# A minibinder against an R3H domain-containing protein

A methionine lay at the heart of the binding site, touched by both the second and third helices of a 78-residue minibinder. It belonged to a largely nonpolar, arginine-rimmed surface of the target, an R3H domain-containing protein from an Acidobacteriota bacterium.

Target sequence: MSEFDDRVINFLQDVTGAMGLTLDVATEETPDHVRLNLTGEGADVFLRRKGEPLDALQVIVNTAFRREDRGERHYVVDVQGFRKEQDEELRTKARELAAKVQASGEEEELGPLNPYARRIVHLAVAENPAVTTESFGEDLLKTIVISLKRA

Starting binder: DEEEEEEKEDEKFDKEKDKLVKKERKIVKKNKEDGKVSNAEIIIIVFKDVVKELAKKGIDPPEAFVLYILKKAIKDYL

This is the structural model for those sequences.
Amino acid sequence: MSEFDDRVINFLQDVTGAMGLTLDVATEETPDHVRLNLTGEGADVFLRRKGEPLDALQVIVNTAFRREDRGERHYVVDVQGFRKEQDEELRTKARELAAKVQASGEEEELGPLNPYARRIVHLAVAENPAVTTESFGEDLLKTIVISLKRA
Amino acid sequence: DEEEEEEKEDEKFDKEKDKLVKKERKIVKKNKEDGKVSNAEIIIIVFKDVVKELAKKGIDPPEAFVLYILKKAIKDYL
């Protein structure tokens, strides 16, 4: 765990402490980011309104450290595994659609998705060698098309 | 039910939010111009003020409202 990680964790504890909450922060390393997962009594307040407070907390963390050298590390703020669970549901859906395409030969679509969600889908579909993915659209939110890979 | 309670709290908050955002933006600018504190420290100062101000107005401060005001106050200034 880097010294910068500790600064981000301490900041999160300062913010949540100012809200009257005593939350634990657990770290999880991934290839793309460090997940900071908040747990404890009262943590579910961040999940109200379809996660709007959690999204705000993410922006607040990004702004707090925006002008500091944090190397290549990107932090994802999560609560009770909410974002992690959403990612796994997306992986499951991607796998189901890939299997459907393999069996039927008919294309399937998934989206629109932001770039992070699209990477999850691409990686999950890549587990199935019979199919491939392609992103379509001109905006930040693009649709993934899953189709048969022709040999 | 919880959805109805959230709607009532939203209505109370909506009445006060713009004025509070303006107040907190002034605090952000003043501390940024001072130059003695980091972005993280400014955010904590503003956060504590928002909690206090909502409590004064009788809004039992759901964390979403505090975070909303904070996000709006800092976005263009930090």
């Amino acid at each position: 765990m880097s010294e910068f990680d500790d600064r981000v964790i301490n900041f999160l504890q300062d913010v949540t402490g100012a809200m009257g909450l005593t939350l634990d922060v657990a770290t999880e390393e991934t290839p793309d980011h460090v997940r900071l997962n908040l747990t404890g009594e009262g943590a579910d307040v961040f999940l109200r309104r379809k996660g709007e407070p959690l999204d705000a907390l993410q922006v607040i963390v990004n702004t707090a450290f925006r002008r500091e050298d944090r190397g290549e590390r990107h932090y994802v703020v999560d609560v009770q595994g909410f974002r992690k669970e959403q990612d796994e549901e997306l992986r499951t859906k991607a796998r189901e659609l890939a299997a459907k395409v393999q069996a039927s030969g008919e294309e399937e679509e998934l989206g629109p998705l932001n770039p992070y969600a699209r990477r999850i889908v691409h990686l999950a579909v890549a587990e199935n060698p019979a199919v491939t993915t392609e992103s379509f659209g001109e905006d930040l939110l693009k649709t993934i098309v899953i189709s048969l890979k022709r040999a | 039910d919880e959805e109805e309670e959230e709607e009532k709290e939203d209505e109370k908050f909506d009445k006060e939010k713009d004025k509070l955002v303006k107040k907190e933006r002034k605090i952000v600018k003043k501390n940024k111009e001072d130059g003695k504190v980091s972005n993280a420290e400014i955010i904590i100062i503003v956060f504590k003020d928002v909690v206090k101000e909502l409590a004064k107005k009788g809004i039992d401060p759901p964390e979403a409202f505090v975070l909303y005001i904070l996000k709006k106050a800092i976005k263009d200034y930090l």

The binder's second helix covered that methionine, Met19, along with target Phe11 and Val15, while its third helix crossed target Pro53, Ala56 and Ile60. Each candidate was made from and compared with the reference, the best design so far. All structures and outcomes were computed, by comparing predicted interfaces, and none was measured.

## The helical face and the C-terminus

In short, Phe47Leu/Leu70Ile/Leu78Met was predicted to leave binding about unchanged, and the starting design remained the reference. Leu47 kept the phenylalanine's contacts with target Val15, Ala18 and Met19, suggesting that the ring was dispensable, and Ile70 still met target Ile60. Met78 rested against target Thr63 and kept a backbone hydrogen bond to Arg66, but not to Arg67. Binder Lys71 and Ile74 lost target Val59 and Ile60, respectively.

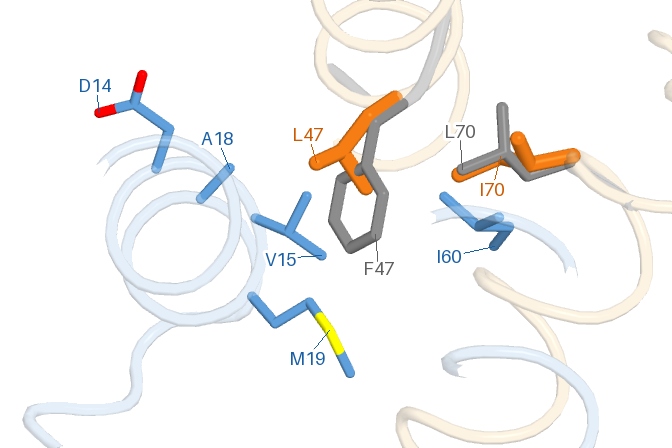
Phe47Leu and Leu70Ile near target Val15, Met19 and Ile60, with old side chains gray, new ones orange and target residues blue. Dashes in these pictures mark polar contacts in a single prediction; the text counts only contacts that most of the models share.

Relative to the reference, Lys71Tyr/Leu78Asn was expected to bind worse. Lys71 had lain across target Ala56 and Val59, and Leu78 had made backbone hydrogen bonds to target Arg66 and Arg67. The candidate could not be placed reliably, so its new contacts were unknown.

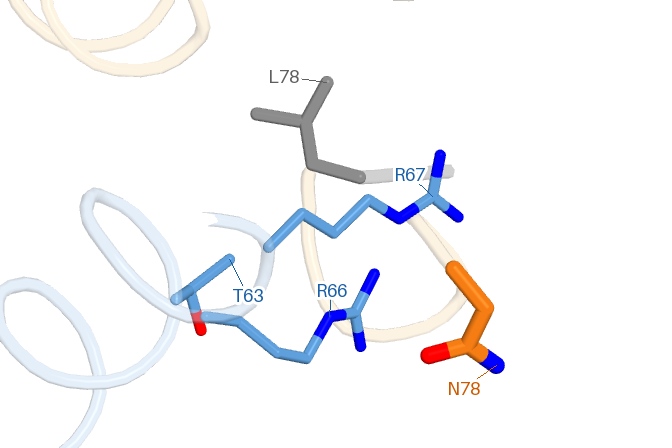
Leu78Asn, overlaid on the reference pose, near target Thr63, Arg66 and Arg67.

Pairing Ile43Ser/Glu63Leu/Lys71Phe with the target was computed to be unfavorable. Ile43 had contacted target Phe11 and Ala64, and Glu63 target Met19 and Val45. Serine may have given up nonpolar packing, or phenylalanine may have crowded target Ala56, but no dependable complex emerged to tell.

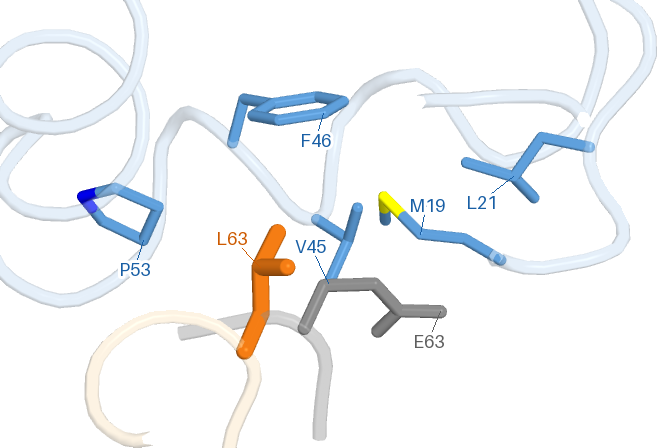
Glu63Leu near target Met19, Val45 and Phe46.

For the binder carrying Phe47Tyr/Leu78Lys, predicted association was disfavored. Tyrosine added a hydroxyl to a ring that had faced nonpolar target Val15, Ala18 and Met19. Burying it could have been costly, although the geometry was uncertain and the C-terminus had also changed.

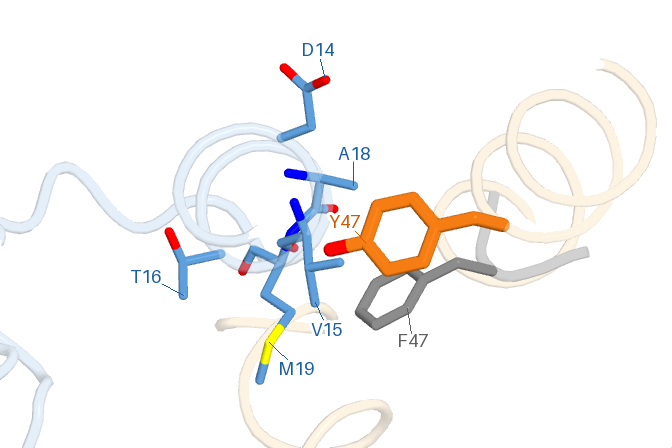
Phe47Tyr, overlaid on the reference pose, near target Val15, Ala18 and Met19.

The prediction for Glu6Ile/Ile44Val came down to little change, and neither mutation was kept. Binder position 6 only grazed target Arg48 before and after. Ile44 had reached target Phe11, Asp14 and Val15, whereas the shorter valine reached only Phe11. Binder Lys71 and Ile74 also lost target Ala56 and Ile60, and the contacts did not explain why these losses were tolerated.

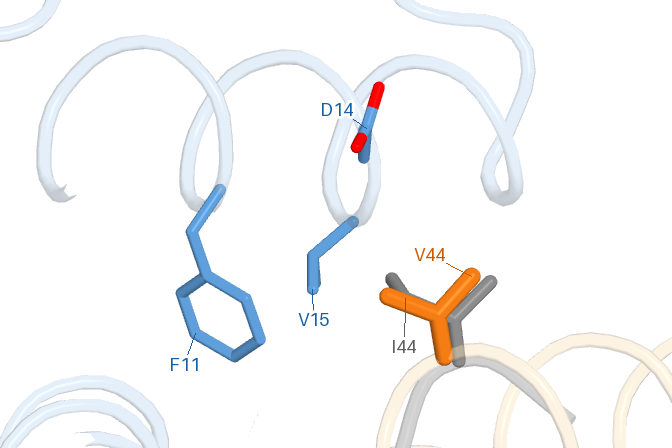
Ile44Val near target Phe11, Asp14 and Val15.

Compared with the reference, Glu63Pro/Ala64Tyr/Leu78Lys was modelled as a poorer binder. Binder Ala64 had sat against target Pro53, where a tyrosine might not fit. Without a trustworthy structure, effects of the proline near target Met19 or the lysine near target Arg66 could not be excluded.

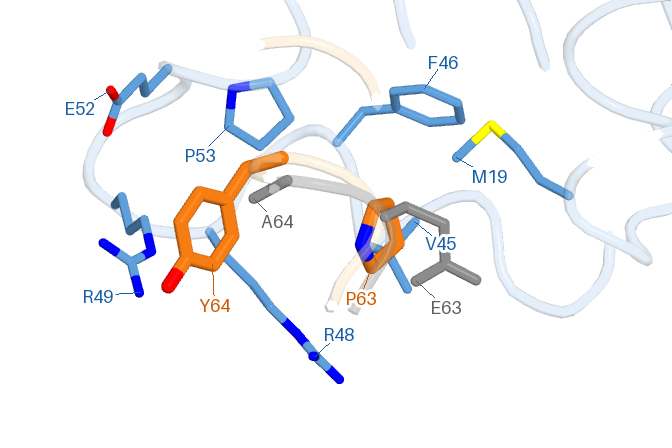
Glu63Pro and Ala64Tyr, overlaid on the reference pose, near target Met19, Val45 and Pro53.

Ile43Tyr/Phe47Arg/Leu78Tyr had an unfavorable predicted effect on binding. Its orientation was unresolved, but it enlarged a residue that had met target Phe11 and put a charge where a ring had covered target Val15 and Met19. Either could have disturbed the second helix's packing, whatever the terminal tyrosine did.

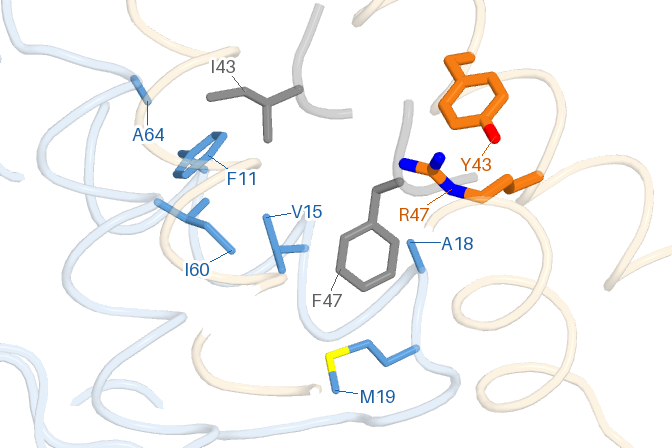
Ile43Tyr and Phe47Arg, overlaid on the reference pose, near target Phe11, Val15 and Met19.

## The core around target Met19 and Ile60

With Tyr68Ala/Ile74Pro/Leu78Ile, computed association was disfavored relative to the reference. Tyr68 had only brushed target Glu52, whereas Ile74 had pressed against target Ile60 and Thr63. Proline lacks the amide hydrogen needed within a helix and may have distorted this one, though no reliable model showed it.

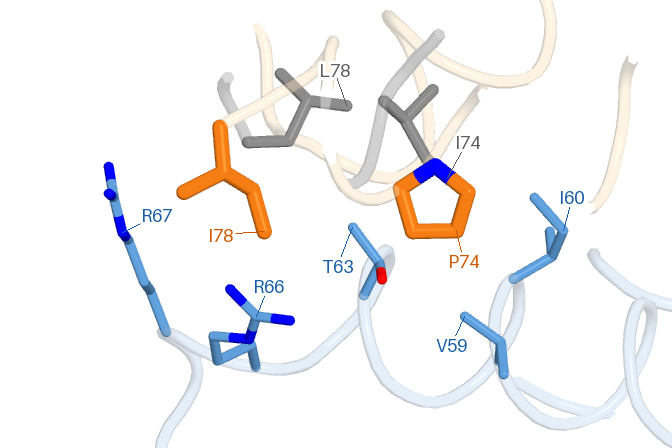
Leu78Ile and Ile74Pro near target Ile60, Thr63 and Arg67.

In brief, Phe47Lys/Leu67Tyr was predicted to weaken binding. Leu67 had nestled among target Phe46, Pro53 and Ile60. The new arrangement was uncertain, but extra bulk there and a charge beside target Met19 were both plausible liabilities.

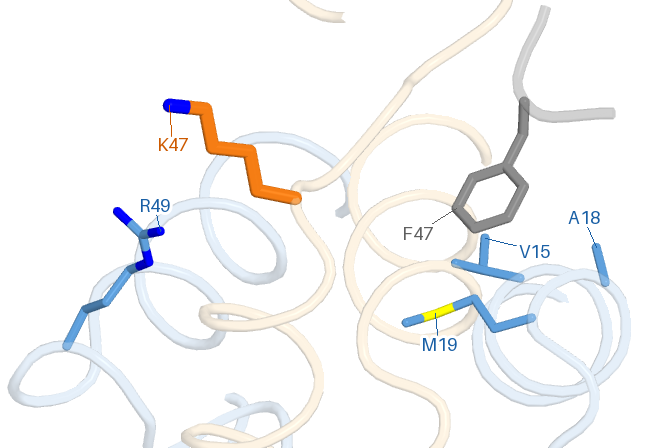
Phe47Lys, overlaid on the reference pose, near target Val15, Ala18 and Met19.

Against the reference, Phe47Asn/Lys71Asn was expected to bind less well. No clear binding mode emerged. Short, polar asparagines were probably poor substitutes for the ring on target Met19 and the lysine's hydrocarbon stem on target Ala56 and Val59.

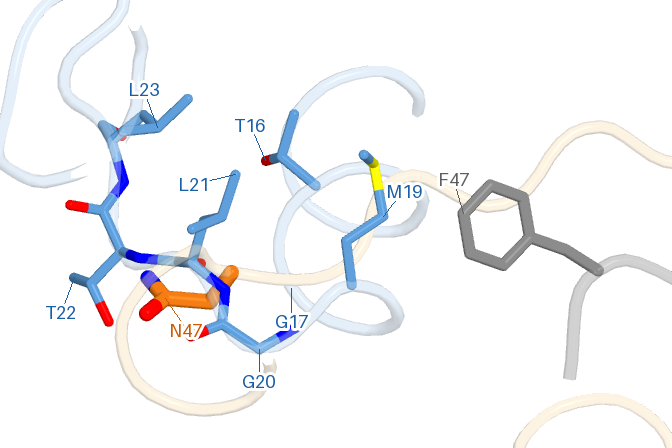
Phe47Asn, overlaid on the reference pose, near target Met19, Gly20 and Leu21.

The modelled effect of Ala40Phe/Leu67Tyr/Ile74Phe on the interaction was unfavorable. Each mutation enlarged a residue already in contact: Ala40 with target Phe11, and Leu67 and Ile74 with target Ile60. Crowding was a reasonable inference, although the complex could not be modelled with confidence.

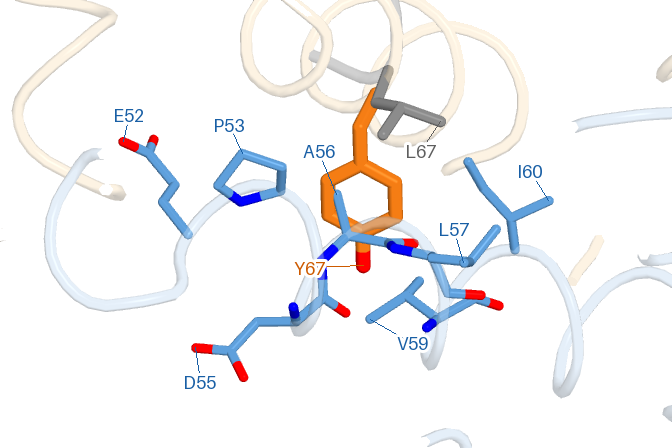
Leu67Tyr, overlaid on the reference pose, near target Pro53, Ala56 and Ile60.

## The surfaces around target Phe11 and Ala56

For the binder carrying Ile44Lys/Glu63Pro, predicted association was favored, and it became the reference. Lys44 gave up target Val15 but still lay against Phe11 and Asp14, now forming a salt bridge with the aspartate. Pro63 retained target Met19 and Val45, removing a charge from a nonpolar patch at the start of the third helix, where proline is readily accommodated. Neither mutation was tested alone, and Glu63Pro had earlier appeared in a poorer candidate.

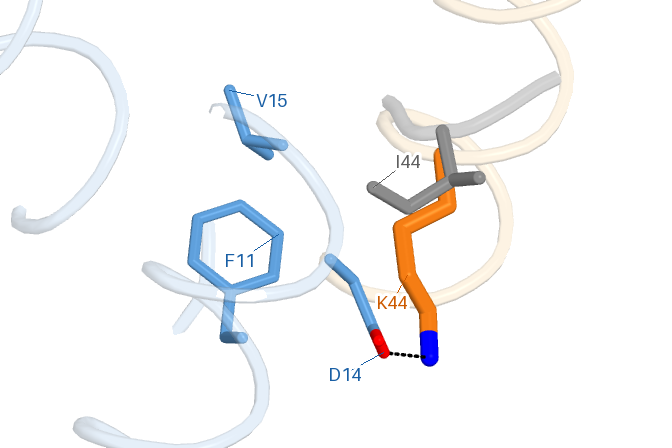
Ile44Lys near target Phe11, Asp14 and Val15.

Put briefly, Ala40Pro/Tyr68Leu was predicted to improve binding, and both mutations were carried forward. Near the start of the second helix, Pro40 extended alanine's contact with target Phe11 to target Ala64 and Phe65. Leu68 settled against target Glu52, which tyrosine had not held steadily. The added packing apparently outweighed the loss of two links to target Thr63, a hydrogen bond from binder Asn39 and a contact from binder Ile43.

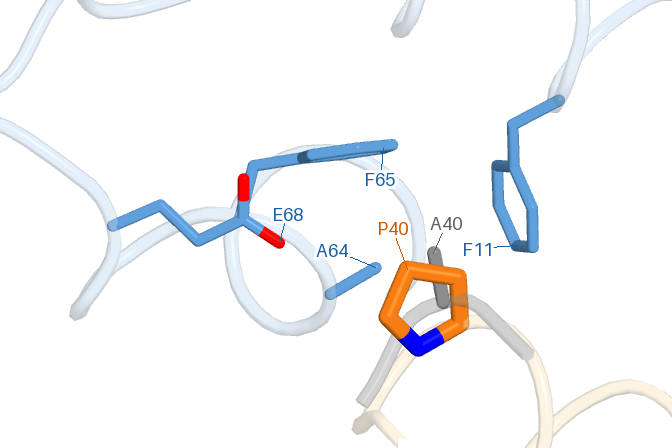
Ala40Pro near target Phe11, Ala64 and Phe65.

Relative to this reference, Phe47Leu/Leu67Ala/Lys71Ala was expected to bind better, and it took over in turn. Leu47 and Ala71 kept their predecessors' partners. Leu67 had by then contacted target Met19, Phe46, Leu57 and Ile60, which Ala67 merely skimmed. Binder Asn39 and Ile43 regained target Thr63, and binder Pro63 reached target Leu21, although Ile43 lost target Ile60. Smaller side chains may have let the helices seat more comfortably, but no single mutation could be credited.

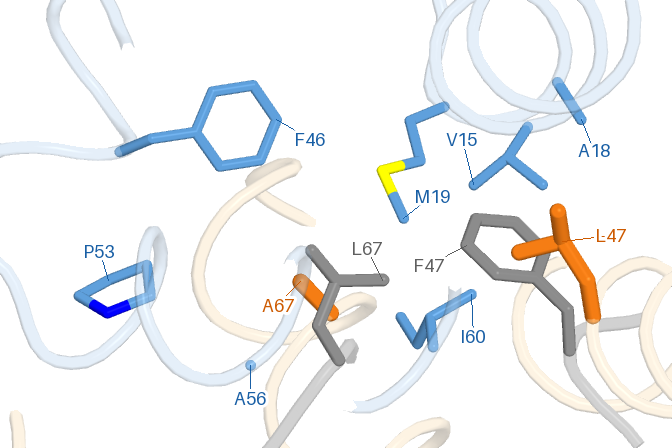
Leu67Ala and Phe47Leu near target Val15, Met19, Phe46 and Ile60.

## The rim at target Arg48 and Arg49

Pro62Gly/Ala64Asp had no appreciable computed effect on binding and was not adopted. Binder position 62 had no stable target contact in either form. Asp64 kept target Pro53, added target Val45 and formed a salt bridge with target Arg48. The cost of desolvating the charges, or glycine's flexibility, may have offset these gains.

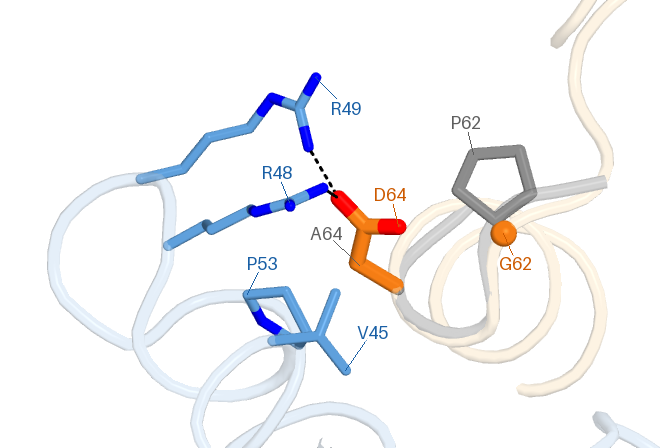
Ala64Asp and Pro62Gly with target Val45, Arg48 and Pro53.

For the binder carrying Asn31Leu/Phe65Tyr, predicted association was on par with the reference, which was retained. Neither original residue had engaged the target steadily. Leu31 did not either, and Tyr65 only grazed target Arg48 and Arg49. Binder Glu6 and Asp14 gained salt bridges to those respective arginines, while binder Leu47 lost target Met19.

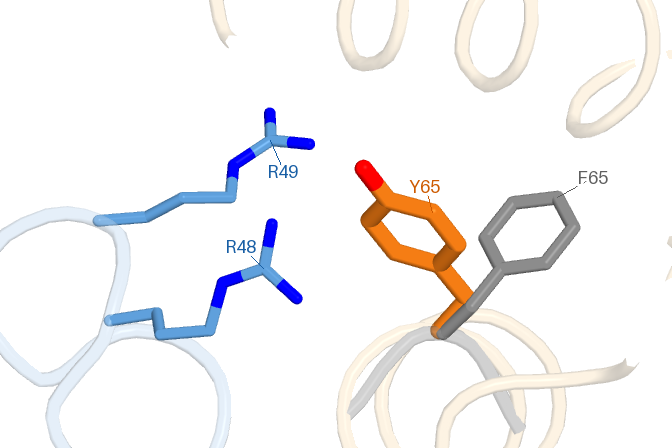
Phe65Tyr near target Arg48 and Arg49.

## The whole interface

The best design carried Ala40Pro/Ile44Lys/Phe47Leu/Glu63Pro/Leu67Ala/Tyr68Leu/Lys71Ala. Its interface was modelled with confidence, and its predicted binding was far better than that of the starting design.

Final binder: DEEEEEEKEDEKFDKEKDKLVKKERKIVKKNKEDGKVSNPEIIKIVLKDVVKELAKKGIDPPPAFVALILAKAIKDYL

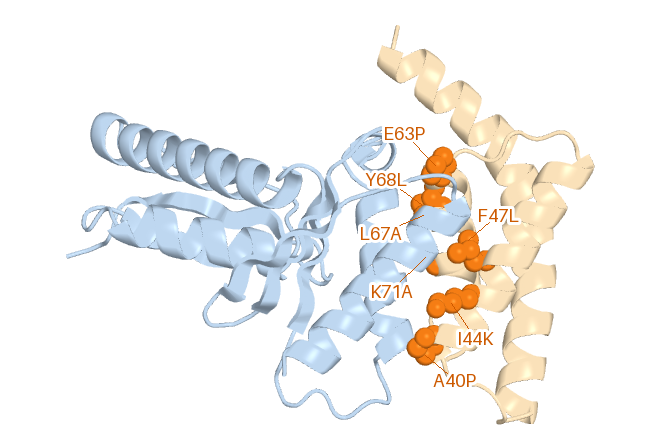
The final complex, with the target pale blue, the binder pale orange and mutated side chains as orange spheres.

The predictions favored a compact, mostly nonpolar binding face, although mutations always came in groups and individual preferences remained inferences. On the second helix, this meant Pro40 and Ile43 against target Phe11 and Ala64, a long cationic Lys44 beside target Asp14, and leucine or phenylalanine at position 47 over target Val15, Ala18 and Met19. On the third, it meant Pro63 against target Met19 and Val45, alanines at 67 and 71, Leu68 beside target Glu52, and aliphatic residues at 70 and 74 over target Ile60. At the edges, binder Asp10 paired with target Arg49, while binder Asn39 and Leu78 formed hydrogen bonds with target Thr63 and Arg67.

The predictions disfavored combinations with polar or charged residues at binder position 47, serine or tyrosine at 43, proline at 74, or aromatic bulk at 40, 64, 67, 71 or 74. Candidates that added salt bridges to the target's arginine rim showed no net predicted gain.